# Side-chain substitutions in an antibody against HypA

The target was the hydrogenase maturation nickel metallochaperone HypA from a Hadesarchaea archaeon: MHEVKLVKELVEKALNIVKENQAKRVKKIFVKIGANSHLTPENFSHLFKEFSKATILEPAEIVISPAQEEGLILESLEMEI

The starting binder was an antibody Fv with heavy (HC) and light (LC) chains: VH: EVQLQQSGAELVRPGASVKLSCTASGFTLTDSYVHWVKQRPEQGLEWIGRIDPGSGDTRYAPKFQDKATITADTSSNTAYLQLSSLTSEDTAVYYCTRGDGIAIDFLDYWGQGTTLTVSS VL: DIQMTQTTSSLSASLGDRVTISCRASQDVIIKLNWYQQKPDGTVKLLIYYAFDLHSGVPSRFSGSGSGTDYSLTISNLEQEDIATYFCQQIRSYPLTFGGGTKVEIK

Here is the predicted structure of the unmutated complex.
């Protein structure tokens, strides 16, 4: 899976959560990146910015942490309802 | 059913102004964004700009920044495009289109278009 | 600004044909590219978003491909109702910009 598609799919998952909860604002987005991933925090942040542009996620703070699991994981969202 | 109903055809003189309307039904305008697009046969589709109807925040293509004014009236569920100092270059079909309130640049529903003719 | 180019302005094909429409961006749009169909009566519909994903209700004979600056829309089995003009649009940066369109006709 190309890294662009992985980040796009994470953003879409976050947007679906926002929609399902009828959130008014997203404050923080917590993401885990697997230690063995080819996706670096720097590349993730660049791609996330590109796919969050012109969405409710754009002003949100991104918190990236390492994970023992492989891959890219949307951990949680801090939202205002 | 989501619909955008646009105002009827306009015939106007050069130098005048015109205000085109776009009324939403089947959804609340403040749950979305409204974009305006110009179409001429030789120039194709041109994005004019968009508005967040809830806040009034707007964004314009640089080409239209001094030509177009986009507004919204949430009480009537209607967005507007005002074009000023009209010339023959403004003769076109103008579309309003909906941007999702979450992914605002996905233009998923389009109005039927309004034909504007600028003629002396 | 990102310029979008559809070098083929019109094409004719037979019913049942596979039709491919090309779109080129002046800069990398990182799959942030949509496809629209405009029918002869002026009706416009979103077909594909993010280069690959079909919008709700769009027939599976439509598909998108590409990356970087080069993208394509494919109709795998051309039908009468597919007579239309097809536009690509980049959504990576403002101003949002469209290709010049490709008109598909049945011969």
């Amino acid at each position: 899976m190309h890294e662009v598609k992985l980040v796009k799919e994470l953003v879409e998952k976050a947007l679906n959560i926002v929609k399902e909860n009828q959130a008014k604002r997203v404050k923080k987005i917590f993401v885990k990146i697997g230690a063995n991933s080819h996706l670096t925090p720097e590349n993730f942040s660049h791609l996330f910015k590109e796919f969050s542009k012109a969405t409710i996620l754009e002003p949100a703070e991104i918190v990236i942490s390492p994970a023992q699991e492989e891959g890219l994981i949307l951990e949680s969202l801090e939202m205002e309802i | 059913e989501v619909q955008l109903q646009q105002s009827g055809a306009e015939l106007v003189r050069p130098g005048a102004s015109v205000k085109l309307s776009c009324t939403a039904s089947g959804f609340t305008l403040t749950d979305s964004y409204v974009h305006w697009v110009k179409q001429r046969p030789e120039q194709g589709l041109e994005w004019i700009g968009r508005i967040d109807p809830g806040s009034g925040d707007t964004r314009y293509a640089p080409k239209f920044q001094d030509k177009a004014t986009i507004t919204a009236d949430t009480s009537s569920n209607t967005a507007y495009l005002q074009l000023s100092s009209l010339t023959s270059e403004d003769t076109a079909v103008y579309y309003c289109t909906r941007g999702d309130g979450i992914a605002i640049d996905f233009l998923d529903y389009w109005g039927q278009g309004t034909t504007l003719t600028v003629s002396s | 600004d990102i310029q979008m180019t559809q070098t083929t302005s019109s094409l004719s094909a037979s019913l049942g044909d596979r039709v491919t429409i090309s779109c080129r961006a002046s800069q990398d749009v990182i799959i942030k590219l949509n496809w629209y169909q405009q029918k002869p009566d002026g009706t416009v519909k979103l077909l594909i978003y993010y280069a690959f994903d079909l919008h709700s209700g769009v027939p599976s004979r439509f598909s998108g491909s590409g990356s970087g600056t080069d993208y394509s829309l494919t109709i795998s089995n051309l039908e009468q109702e597919d007579i239309a003009t097809y536009f690509c649009q980049q959504i990576r940066s403002y101003p949002l910009t469209f290709g010049g369109g490709t008109k598909v006709e049945i011969k």

All structures and binding outcomes here were computed, and none was measured. Numbering is sequential along each chain, and residues without an HC or LC label belong to the target.

The site combined helical surface (including Val4, Lys8, Glu12, Leu15, Lys19, Glu50 and Phe51) with a loop around Ala54 and Ile56. CDR-H3 lay against that loop, Leu15 and Lys19, while the LC covered the rest. Each mutant was made from, and compared with, the best design so far, called the reference.

## HC Ala103→Arg

HC Ala103, in CDR-H3, only grazed Ala54 and Thr55. With arginine, predicted affinity rose sharply, and the mutant became the reference. The longer side chain formed a salt bridge with Glu12 and rested on Leu15. Arginine probably suited this spot because its charged tip and hydrocarbon stem each found a partner.

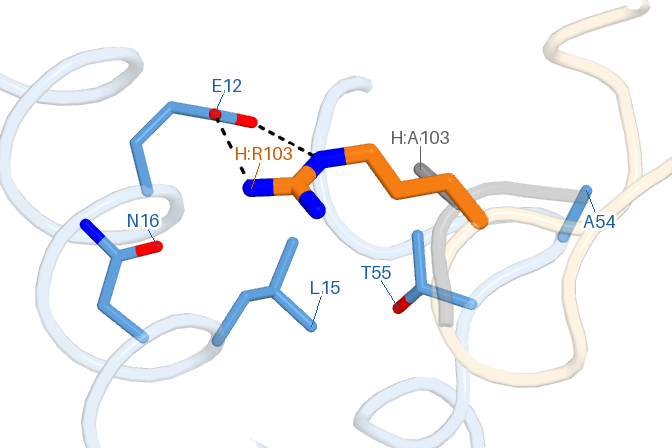
HC Ala103→Arg near Glu12, Leu15 and Ala54, with the old side chain gray, the new one orange and target residues blue. Here and below, any dashes link polar atoms that lie close in one sampled model; the discussion ignores those that don't recur across predictions.

## HC Ile104→Val and LC Lys32→Met

HC Ile104 lay against Ala54 and shared a backbone hydrogen bond with it. LC Lys32, in CDR-L1, hydrogen-bonded to the Glu50 backbone and touched Phe51. The pair underperformed in silico. Both new side chains made contact, but both hydrogen bonds disappeared, as did one between HC Ile102 and Ile56. Those losses may explain the decline, though neither substitution was tested alone.

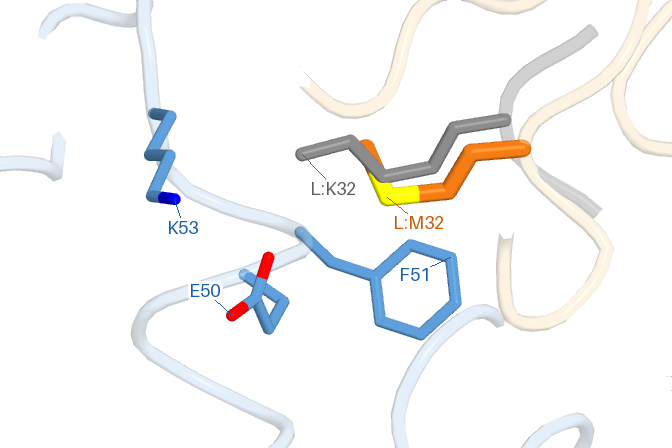
LC Lys32→Met beside Glu50, Phe51 and Lys53.

## HC Asp105→Phe and LC Arg92→Tyr

HC Asp105 brushed Ala54, while LC Arg92, in CDR-L3, formed a salt bridge with Glu50. The modelled interaction got weaker. The phenylalanine settled against Ala54 and the tyrosine against Glu50, which LC Ile30 left for Val4. The added aromatic contact apparently did not make up for the lost charge pair.

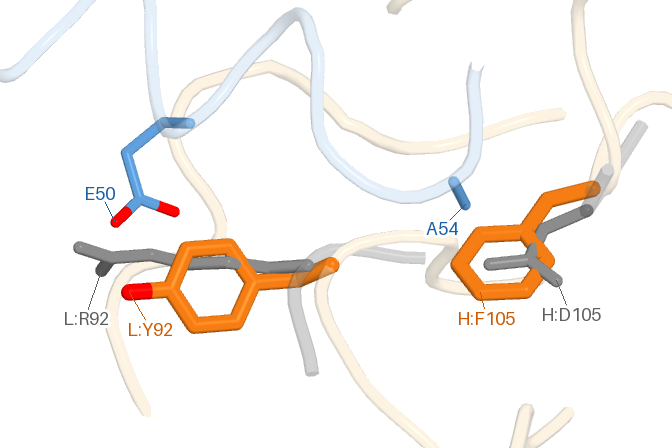
LC Arg92→Tyr and HC Asp105→Phe with Glu50 and Ala54.

## HC Ile102→Gln and LC Lys32→Leu

HC Ile102 leaned on Leu15 and Lys19 and made a backbone hydrogen bond with Ile56, while LC Lys32 bonded to the Glu50 backbone. Predicted affinity fell steeply, and the antibody could not be placed reliably. Either a polar amide beside Leu15 or the loss of lysine's hydrogen-bonding tip could have contributed.

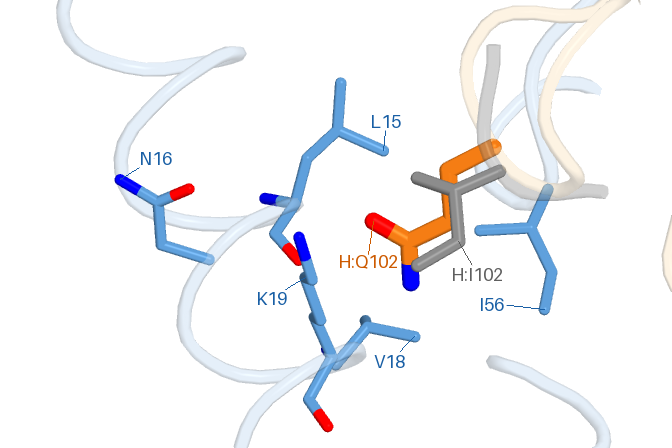
HC Ile102→Gln, overlaid on the reference pose, near Leu15, Lys19 and Ile56.

## LC Ile31→Asn

LC Ile31, in CDR-L1, sat against Val4, Lys8 and Phe51. Asparagine was computed to be highly unfavorable, leaving no trustworthy model of the complex. The two side chains are similar in size, so the likely problem was a polar group on a largely nonpolar patch.

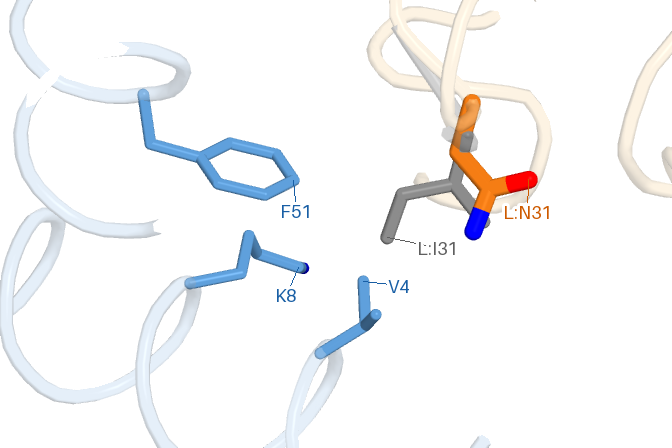
LC Ile31→Asn with Val4, Lys8 and Phe51.

## HC Ile104→Tyr

HC Ile104 engaged only Ala54, through packing and a backbone hydrogen bond. The tyrosine mutant outperformed the reference in silico and replaced it. It kept that bond and spread across Ala54, Thr55 and Ile56, while HC Asp105 also closed against Ala54. Broader coverage of the target loop by the ring probably supplied the gain.

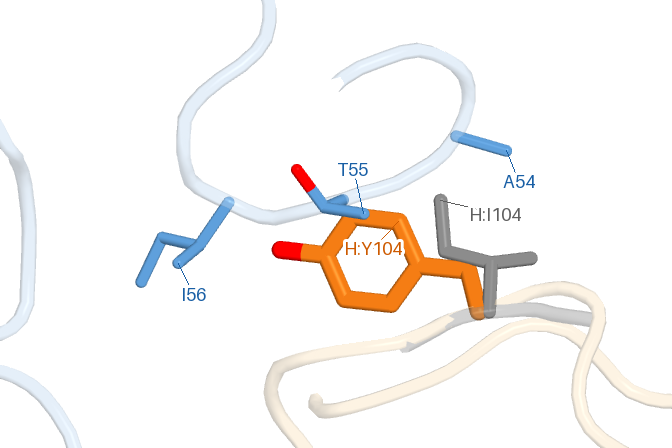
HC Ile104→Tyr alongside Ala54, Thr55 and Ile56.

## HC Asp105→Ser

HC Asp105 now rested against Ala54. Serine lowered predicted affinity. The smaller residue scarcely reached Ala54, although LC Lys32 also ceased to sit near the like-charged Lys53. These mixed changes did not clearly explain the result; aspartate's charge or its influence on loop shape may have mattered.

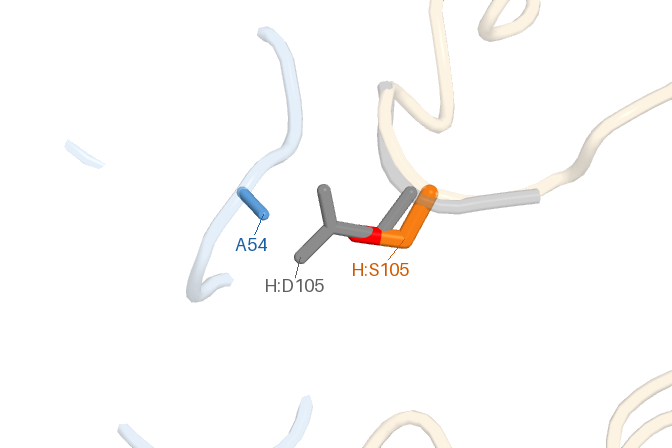
HC Asp105→Ser next to Ala54.

## HC Arg103→Ala

HC Arg103 paired with Glu12 and lay on Leu15. Restoring the original alanine made the modelled interaction much weaker, and no dependable binding arrangement emerged. A methyl group can replace neither the charge nor the reach of arginine, which suggests both were still needed with HC Tyr104 present.

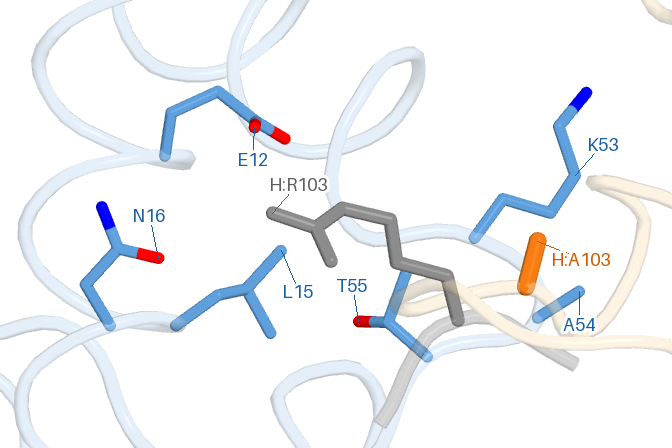
HC Arg103→Ala, overlaid on the reference pose, near Glu12, Leu15 and Ala54.

## LC Ile30→Glu

LC Ile30, in CDR-L1, contacted Glu50 and Phe51. A large drop in predicted affinity followed the substitution. The glutamate only skimmed Phe51, and the salt bridge from LC Arg92 to Glu50 was lost. Repulsion between the new acid and Glu50 plausibly disturbed this whole corner.

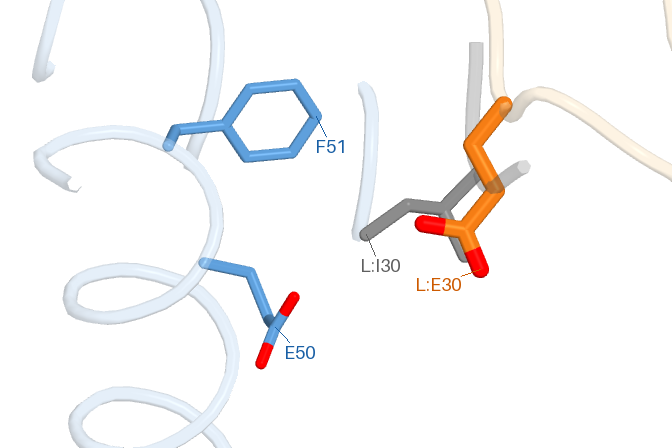
LC Ile30→Glu beside Glu50 and Phe51.

## HC Tyr33→Met

HC Tyr33, in CDR-H1, made only glancing contact with Ala54. Predicted affinity was essentially unchanged, and the reference stayed. Methionine had no lasting target contact, and HC Asp105 eased away from Ala54, suggesting that neither contact contributed much by itself.

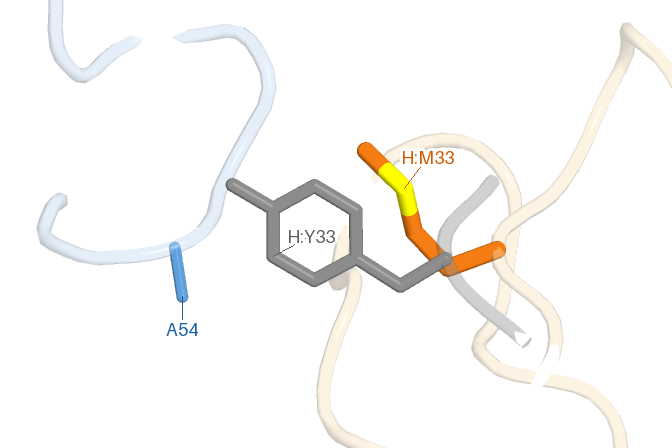
HC Tyr33→Met near Ala54.

## HC Tyr104→Gly and LC Ile30→Leu

HC Tyr104 covered Ala54, Thr55 and Ile56, and LC Ile30 touched Glu50 and Phe51. This mutant underperformed badly in silico. Glycine kept only the backbone bond to Ala54, leucine touched only Glu50, and HC Ile102 lost its hold on Ile56. Removing the ring may have loosened CDR-H3, but the effect of the LC substitution could not be separated.

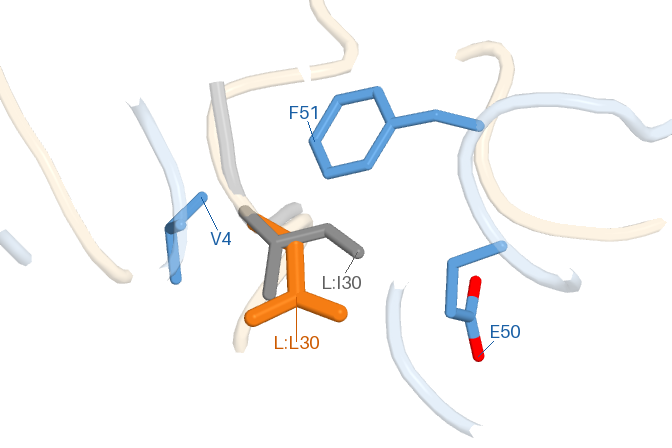
LC Ile30→Leu with Val4, Glu50 and Phe51.

## LC Lys32→Tyr and LC Asp53→Lys

In this reference, LC Lys32 touched Phe51 and held Glu50 by both a hydrogen bond and a salt bridge. LC Asp53, in CDR-L2, paired with Lys8 but lay near Glu9 and Glu12. The combination was computed to be strongly unfavorable and gave no reliable placement. Reversing the charge opposite Lys8 and removing the one facing Glu50 could each have hurt.

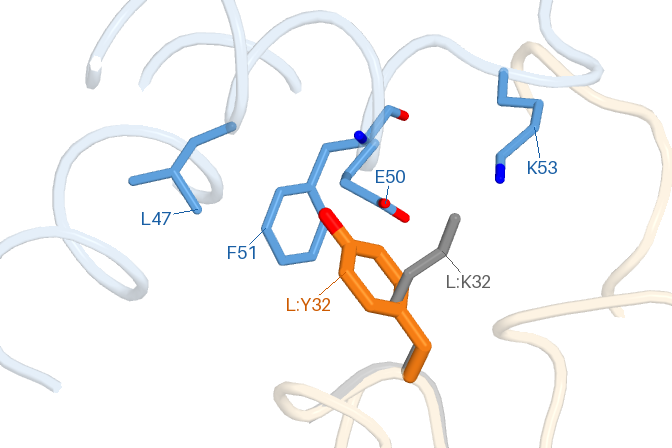
LC Lys32→Tyr, overlaid on the reference pose, near Glu50, Phe51 and Lys53.

## HC Ile102→Gly and LC Arg92→Tyr

HC Ile102 nestled against Leu15, Lys19 and Ile56, and LC Arg92 paired with Glu50. Predicted affinity fell. Glycine retained only the backbone bond to Ile56, tyrosine touched Glu50 without a salt bridge, and LC Ile31 lost Lys8. A new salt bridge from HC Asp100 to Lys19 seemingly could not offset these losses.

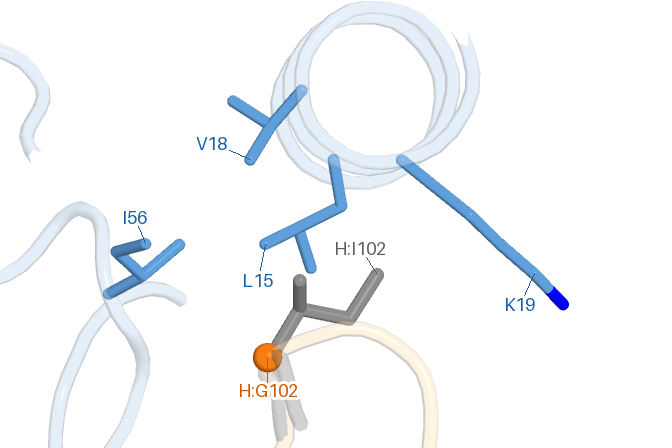
HC Ile102→Gly with Leu15, Val18, Lys19 and Ile56.

## HC Arg103→Lys

This substitution kept the positive charge of HC Arg103, the partner of Glu12 and Leu15. The modelled interaction became far weaker, with no convincing bound structure. Charge alone thus appeared insufficient. Arginine's longer reach and flat guanidinium group, which offers several hydrogen bonds, probably mattered too.

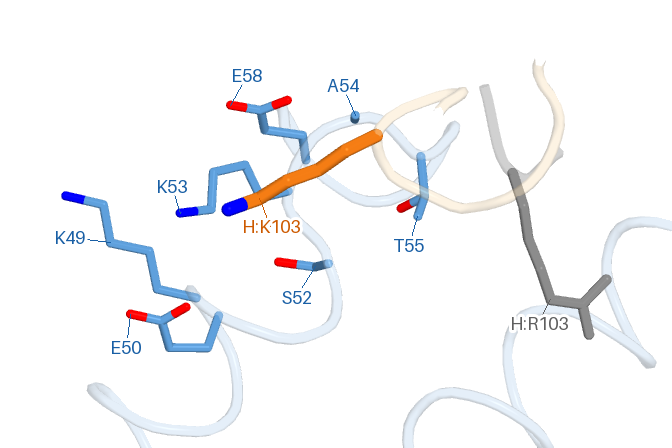
HC Arg103→Lys, overlaid on the reference pose, with Glu50, Lys53, Ala54 and Thr55.

## HC Gly99→Ala

HC Gly99, at the start of CDR-H3, had no consistent contact with the target. Alanine was computed to be neutral and was not kept. It too stayed clear of the target, while HC Tyr104 gained a hydrogen bond to the Ile56 backbone and HC Asp105 lost its packing against Ala54. The loop seemed to tolerate the extra methyl group.

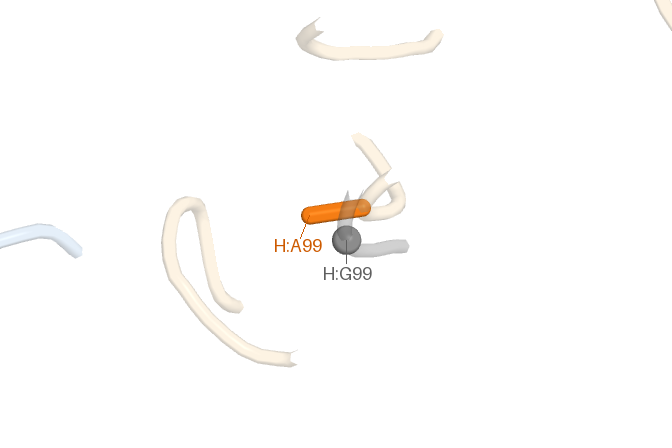
HC Gly99→Ala, with no target residue close enough to be drawn.

## HC Ile102→Val and LC Ile31→Leu

HC Ile102 touched Leu15, Lys19 and Ile56, while LC Ile31 touched Met1, Val4, Lys8 and Phe51. Predicted affinity rose, and both substitutions entered the reference. Valine preserved the isoleucine's contacts, including the backbone bond, and leucine lay against Val4 and Lys5.

HC Asp100 gained a salt bridge with Lys19, and HC Arg103 a hydrogen bond to Asn16. Against that, HC Arg103 came near the like-charged Lys19, and LC Lys32 lost its salt bridge with Glu50. Reshaping two nonpolar residues may have improved the overall fit, but neither could be credited alone.

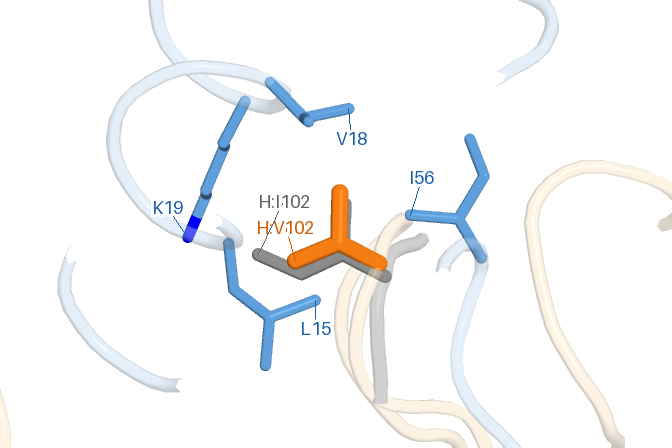
HC Ile102→Val with Leu15, Val18, Lys19 and Ile56.

## HC Val34→Met and LC Phe52→Asp

HC Val34, in CDR-H1, made no stable target contact, and LC Phe52, in CDR-L2, leaned on Lys5. The mutant roughly matched the reference in silico and was not carried forward. Methionine remained off the target, aspartate formed salt bridges with Lys5 and Lys8, and LC Tyr50 lost contact with Phe51. The new charge pairs may simply have balanced the lost packing and the cost of shedding water.

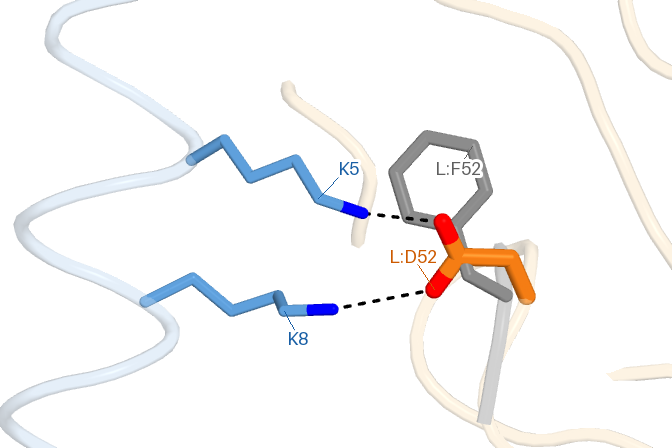
LC Phe52→Asp beside Lys5 and Lys8.

## The resulting design

The best design carried HC Ile102→Val, HC Ala103→Arg, HC Ile104→Tyr and LC Ile31→Leu. It far outperformed the starting antibody in silico, and its interface was predicted with confidence.

Its sequence was: VH: EVQLQQSGAELVRPGASVKLSCTASGFTLTDSYVHWVKQRPEQGLEWIGRIDPGSGDTRYAPKFQDKATITADTSSNTAYLQLSSLTSEDTAVYYCTRGDGVRYDFLDYWGQGTTLTVSS VL: DIQMTQTTSSLSASLGDRVTISCRASQDVILKLNWYQQKPDGTVKLLIYYAFDLHSGVPSRFSGSGSGTDYSLTISNLEQEDIATYFCQQIRSYPLTFGGGTKVEIK

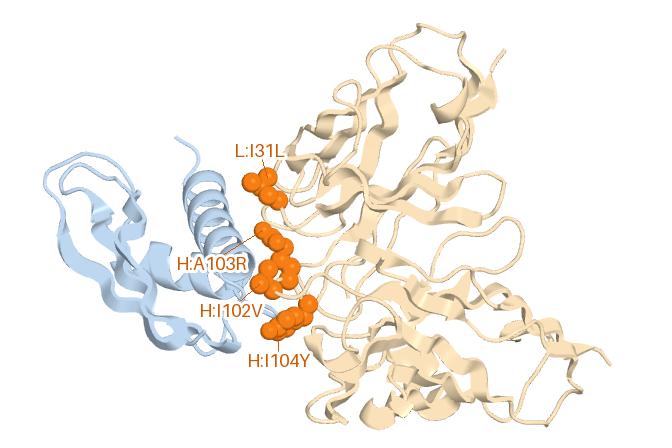
The whole final complex, with the target pale blue, the binder pale orange and side chains that differ from the start as orange spheres.

## What this target wants from a binder

In CDR-H3, the predictions favored a branched nonpolar residue at HC 102 against Leu15, Lys19 and Ile56, arginine at HC 103 for Glu12, and tyrosine at HC 104 across the target loop. Backbone hydrogen bonds to Ala54 and Ile56 anchored this stretch. HC Asp100 paired with Lys19, and aspartate was preferred to serine at HC 105.

On the LC, they favored aliphatic residues at LC 30 and LC 31, near Phe51 and Val4. The best design also kept LC Tyr50 against Lys8, Glu12 and Phe51, LC Lys32 and LC Arg92 at Glu50, and LC Asp53 at Lys8, although those three charged residues were only ever changed in double mutants.

The predictions argued against alanine or lysine at HC 103, an acid at LC 30 and a polar amide at LC 31. On the weaker evidence of paired substitutions, they also discouraged glycine at HC 102 or HC 104 and trading the charged partners of Glu50 for uncharged bulk.